Mutating a minibinder against ribosomal RNA methyltransferase H

The target was ribosomal RNA large subunit methyltransferase H from a Pseudobdellovibrionaceae bacterium.

Target sequence: MKSVLFDYKTTKEEWFEQAVLQYSKKISHYAEFEIQSLKTMKHGRDEAALKKQYEESELFKKLSPDDYVILFEETGKALNSEEFAEQISKAENSGKKRIVYIVGGAYGVTDDIKQRSHAQISLSLMVMNHLVAETVVLEQIYRAYTIKNRIPYHNI

The binder was a small protein of 64 residues.

Starting sequence: MTKIYVRARDVEKDGKPKVAIKLRIIDEKGENYLSLPLTEKTAESFYENLREMAEQGVTVIIEN

Predicted structure:
Amino acid sequence: MKSVLFDYKTTKEEWFEQAVLQYSKKISHYAEFEIQSLKTMKHGRDEAALKKQYEESELFKKLSPDDYVILFEETGKALNSEEFAEQISKAENSGKKRIVYIVGGAYGVTDDIKQRSHAQISLSLMVMNHLVAETVVLEQIYRAYTIKNRIPYHNI
Amino acid sequence: MTKIYVRARDVEKDGKPKVAIKLRIIDEKGENYLSLPLTEKTAESFYENLREMAEQGVTVIIEN
């Protein structure tokens, strides 16, 4: 089953690009996985609400009815690693063709994307830098696949 | 309240020296773990991001 994480690319950090390469390789051992950047608003007179609306519009253009959407955002359900692995299995057994991972920004997410999502998960991302939050999501995806494949990665 | 425990170890990956930065991220919702083998220059950049999060209220604790 294909899977994708949509990333709102605003600033490049070399450590994050290294993390992306490492996790993409690890996850791709178990599943078709890629990270795609979404368009964001140009600098200037950005209001948080306008930027949020634009980024959501670009996201919806990339979604299809065959997508199983997993949304990471603060009000979502807190899951441990085993519970998250079960969510991925549920997505794989859903009859959908692609898993789409979305990490909500510091300004939150709209009700429209919440309604479009099939699962809303919290990983305690509230005060984290967005790149750190995305890296934590990548680690959790990888860990979930090691659990599903019974590979000891870390007991904790 | 989110706490981040940070440990760093010198390691070798693909024949090159790296800094493996290990994070344990804890709050009321649970724990998350992360291990990043970075170059020394890139590790310095990552520590700067940790410092910025600490200024925004994240508790960052360096472990041995």

The site on the target combined a helical stretch from E14 to K26 with another from V127 to R143, along with loop residues such as E13 and S122 to L125. All structures and outcomes described here were computed, and none was verified by experiment. Each mutant was compared with the baseline, the best design up to that point. At first this was the starting sequence, which could not be placed reliably on the target.

The first mutation, P37D, gave a large predicted gain. The binder now adopted a well-defined position, with D37, in its third strand, making a backbone hydrogen bond to target Q22. Because the bond used the main chain, it did not show a need for an acidic group. Proline restricts the backbone and often distorts strands, so its removal may have let this one settle against the target. P37D became the baseline.

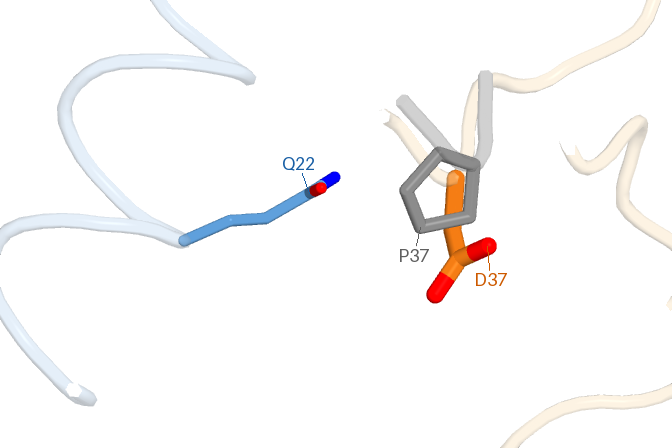
P37D beside target Q22, with the old side chain in gray, the new one in orange and target residues in blue. Dashes in these pictures mark polar contacts in a single prediction; some don't hold up in repeat predictions, and the text doesn't count them.

N32D, in the same strand, left predicted affinity essentially unchanged. Like the asparagine, the aspartate rested on target V136, and it added hydrogen bonds to S124, including its backbone. Meanwhile, binder K29 lost its hydrogen bond to target S122, which may have offset the additions. The baseline kept N32.

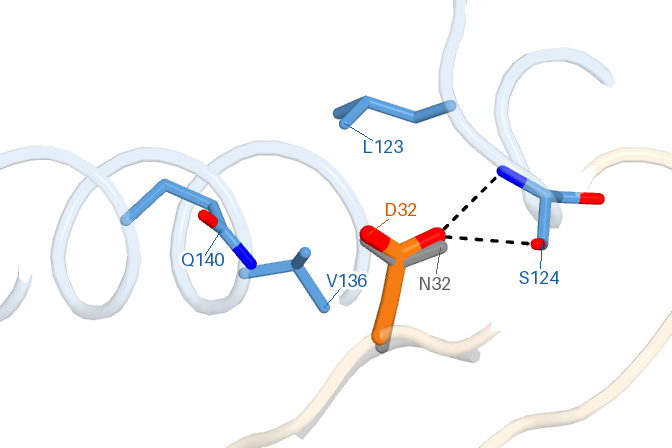
N32D with target L123, S124, V136 and Q140.

L34I was expected to be neutral. The leucine lay against target T135, whereas the isoleucine also reached V136, and binder L36 came into contact with target Y23. Either aliphatic side chain seemed to suit this surface, and the mutation was set aside.

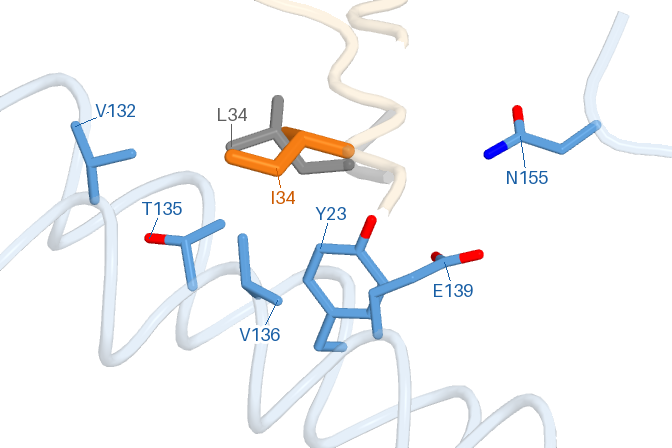
L34I with target residues including T135 and V136.

The combination of L34F, D37P and M53L produced a large predicted loss. F34 extended beyond target T135 to V136 and E139, while L53, in the binder's helix, touched target N129 where the methionine had touched M128. P37 retained a backbone hydrogen bond to target Q22, presumably through its carbonyl, and also packed against that residue.

Elsewhere, binder Y33 and N49 gained hydrogen bonds to target R143 and E13. However, binder S35 lost its backbone bond to target Y23, and binder L36 and Y33 parted from target W15 and N155, respectively. The restored proline was a plausible cause, given the first mutant, but the other mutations could also have contributed. None was kept.

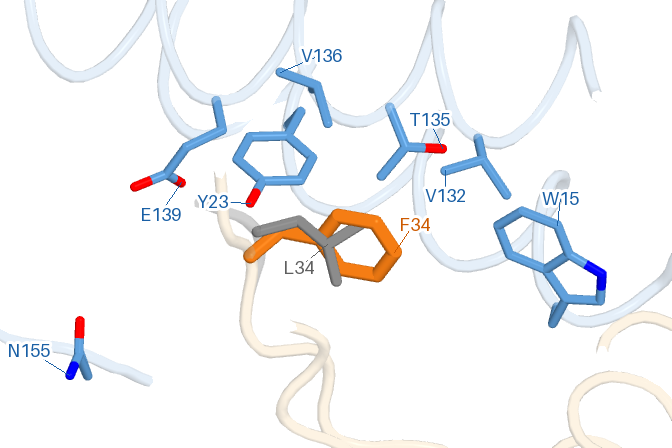
L34F with target residues including T135, V136 and E139.

Together, L34I, S35D and L36I were expected to enhance affinity. I34 again covered target T135 and V136, and D35 preserved the serine's backbone hydrogen bond to target Y23. I36 traded the leucine's contact with target W15 for one with Y23 while staying against A19, and binder M53 reached target V132.

Isoleucine branches close to the backbone and favors extended strands, which may have steadied this segment. L34I had made no difference alone, so the benefit probably involved one or both of its partners, although their shares could not be separated. All three entered the baseline.

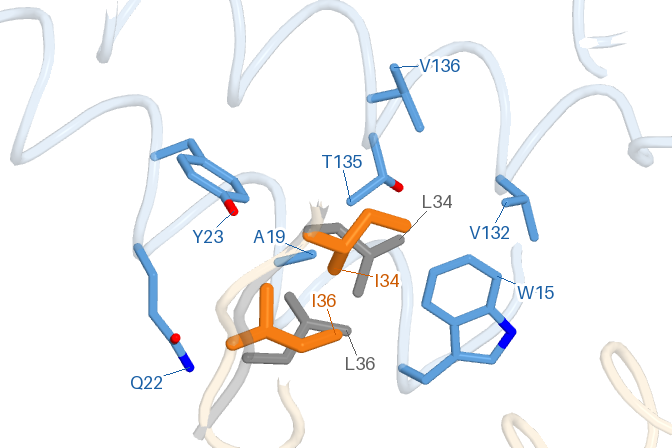
L34I and L36I with target residues including A19, Y23, T135 and V136.

A mutant carrying T2V, N32D and T42N showed no appreciable predicted change. V2, in the first strand, only grazed target S124 and L125. In this baseline N32 hydrogen-bonded to target S124, whereas D32 bonded to Q140 and stayed against V136. In the helix, N42 kept the threonine's hydrogen bond to target Q18 and its packing on E14 and W15, but no longer packed against Q18. New polar contacts, including a salt bridge from binder K41 to target E14, brought no net advantage, and the baseline stood.

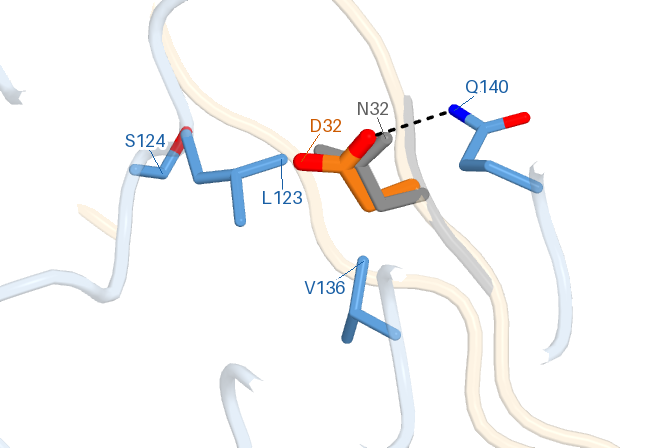
N32D with target L123, S124, V136 and Q140.

F46H was expected to hurt greatly. The phenylalanine, in the binder's helix, had lain against target W15, and with histidine the complex no longer had a dependable arrangement. The smaller, more polar ring was probably a poor partner for tryptophan, and it may also have weakened the binder's own core. F46 was retained.

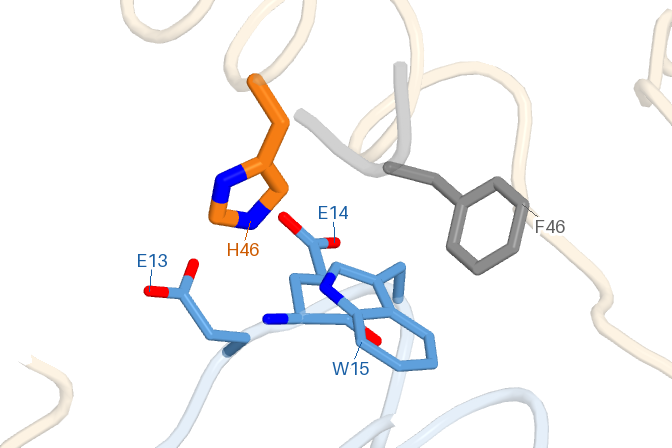
F46H laid onto the earlier design's pose, with target E13, E14 and W15.

For L38F, the prediction was a sharp reduction in affinity. Both side chains, at the end of the third strand, packed against target W15 and Q18, so the contacts alone did not explain the result. A larger, rigid ring may have fitted poorly in the space that leucine occupied. L38 stayed.

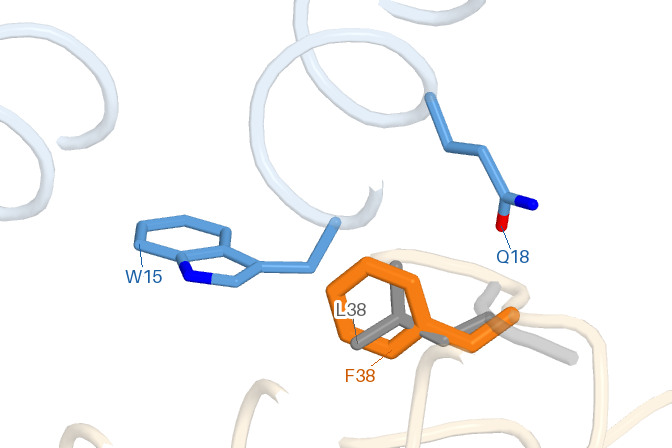
L38F with target W15 and Q18.

V58A, in the loop after the helix, brought a predicted gain. The valine had made no consistent contact with the target, but the alanine packed against target M128. A smaller side chain may have allowed the loop to approach the methionine while still offering a nonpolar surface. V58A was added to the baseline.

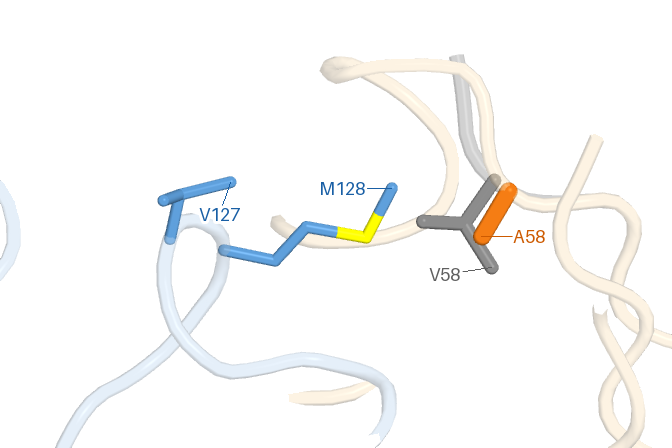
V58A with target V127 and M128.

Introducing Y33D, L38A and T42Q at once was expected to reduce affinity severely. In the baseline, Y33 lay against target E139 and R143, L38 against W15 and Q18, and T42 against E14, W15 and Q18. The mutant could not be positioned with confidence. It had lost two large packing side chains and acquired a negative charge where E139 had been a neighbor. Any of the mutations could have contributed, and all were discarded.

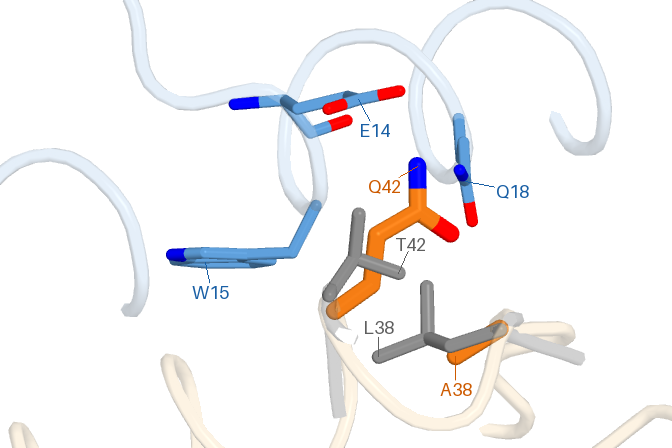
T42Q and L38A laid onto the earlier design's pose, with target E14, W15 and Q18.

The loop mutation D27S was expected neither to help nor to hurt. Serine hydrogen-bonded to target S124 just as aspartate had, suggesting that this contact needed no charge. Binder I25 gained packing on target M128, and binder K29 on target E74 and L123, without evident benefit. D27 remained.

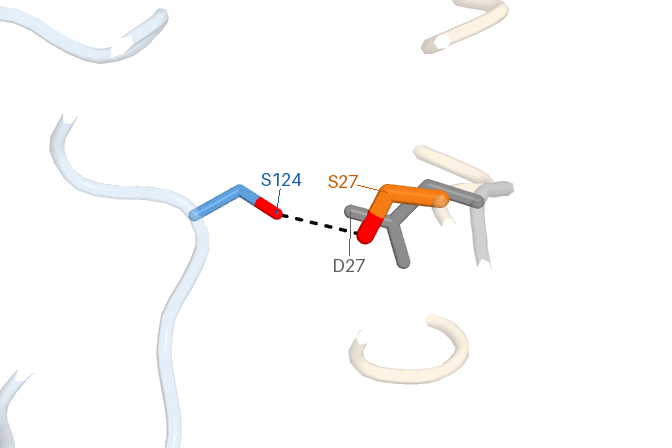
D27S with target S124.

With F46M came a large predicted loss. Methionine still touched target W15, and binder K29 and N32 made new contacts with target S124 and L123, but binder T39 lost a hydrogen bond to target Q18. Methionine is nonpolar but flexible, while histidine is aromatic but polar. The results for both suggested that position 46 favored a broad hydrophobic ring, so phenylalanine was kept.

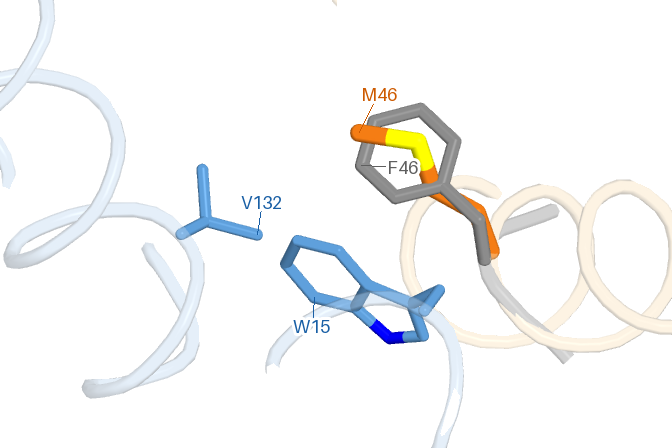
F46M with target W15 and V132.

The helix mutations T42A, S45K and Q56N together had little predicted effect. A42 kept contact with target W15 but gave up E14 and Q18, including the hydrogen bond. K45, like the serine, merely brushed W15. The shorter N56 lost the glutamine's hydrogen bond to the backbone of target M128 and hardly reached that residue. These hydrogen bonds appeared dispensable, at least in this combination, and the baseline was unchanged.

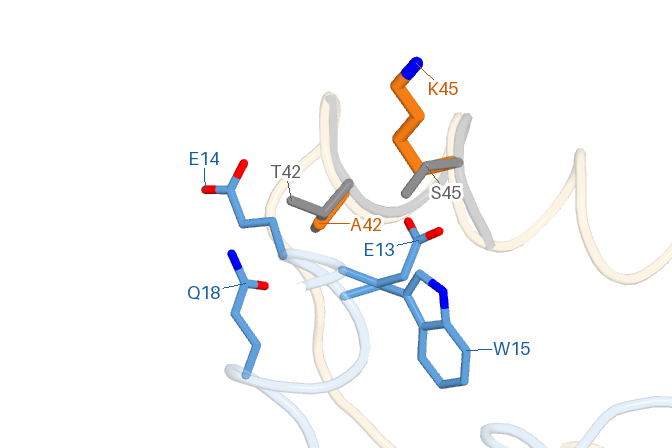
T42A and S45K with target E13, E14, W15 and Q18.

D35E was expected to hurt. The backbone hydrogen bond to target Y23 survived, but the longer side chain brought its negative charge close to target E139. Repulsion was a likely cause, since the shorter aspartate and the earlier serine had shown no such close approach. Binder T39 also lost a hydrogen bond to target Q18. The baseline retained D35.

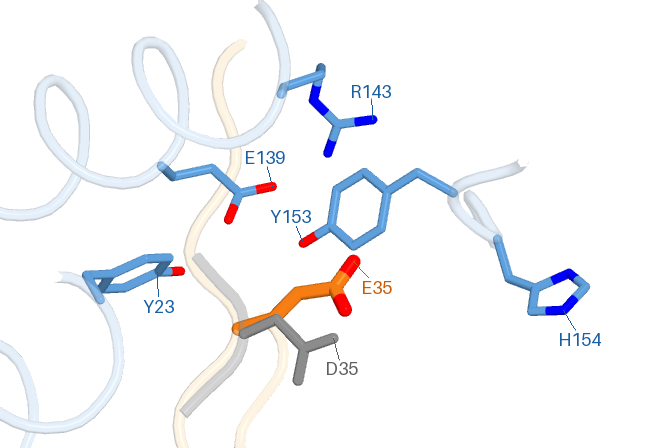
D35E with target residues including Y23, E139 and R143.

On its own, T42N made no meaningful difference to predicted affinity. Asparagine again kept the hydrogen bond to target Q18 and the packing on E14 and W15, while giving up packing on Q18. Binder T39 lost a hydrogen bond to Q18 here too, so that change alone was unlikely to explain the predicted losses with F46M and D35E. T42 was left in place.

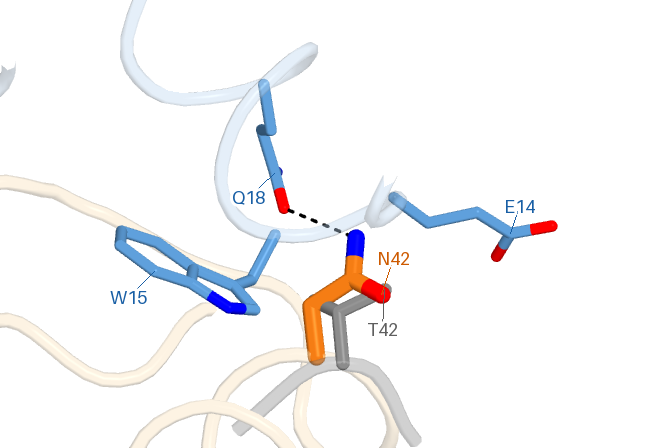
T42N with target E14, W15 and Q18.

N49T, also in the helix, was predicted to bind about as well as the baseline. The asparagine had hydrogen-bonded to target E13 and N129 and packed against W15 and N129. Threonine replaced all of this with a hydrogen bond to W15. The richer network may have been worth little because polar groups give up bonds to water when they pair. The mutation was not adopted.

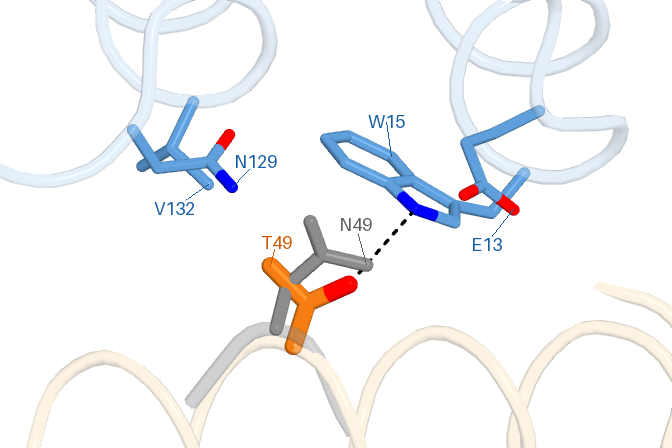
N49T with target E13, W15, N129 and V132.

The best design therefore carried L34I, S35D, L36I, P37D and V58A. It had a confidently modelled interface and a large predicted gain over the starting sequence.

Final sequence: MTKIYVRARDVEKDGKPKVAIKLRIIDEKGENYIDIDLTEKTAESFYENLREMAEQGATVIIEN

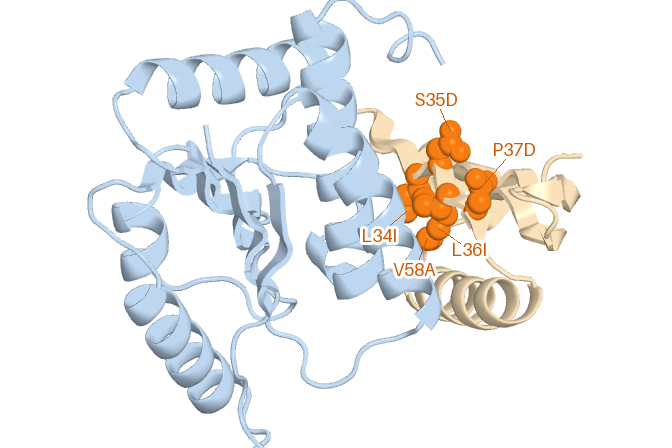
The final complex, with the target in pale blue, the binder in pale orange and side chains that differ from the start as orange spheres.

For this target, the predictions favored a binder strand with backbone hydrogen bonds from positions 35 and 37 to target Y23 and Q22. Aliphatic side chains suited position 34, against target T135 and V136, and position 36, against A19 and Y23, with isoleucine at both in the best design. Target W15 was best served by phenylalanine at binder position 46 and leucine at 38, and target M128 by a small alanine at 58. Binder Y33, against target E139 and R143, and M53, against M128, N129 and V132, added packing, although neither was tested alone.

Binder positions 27, 32 and 49 accepted other small polar residues, and position 42 tolerated asparagine or, in combination, alanine. Extra hydrogen bonds alone were no guide to predicted affinity. The predictions argued against proline at 37, a bulky ring at 38, histidine or methionine at 46, and an acidic side chain at 35 long enough to approach target E139.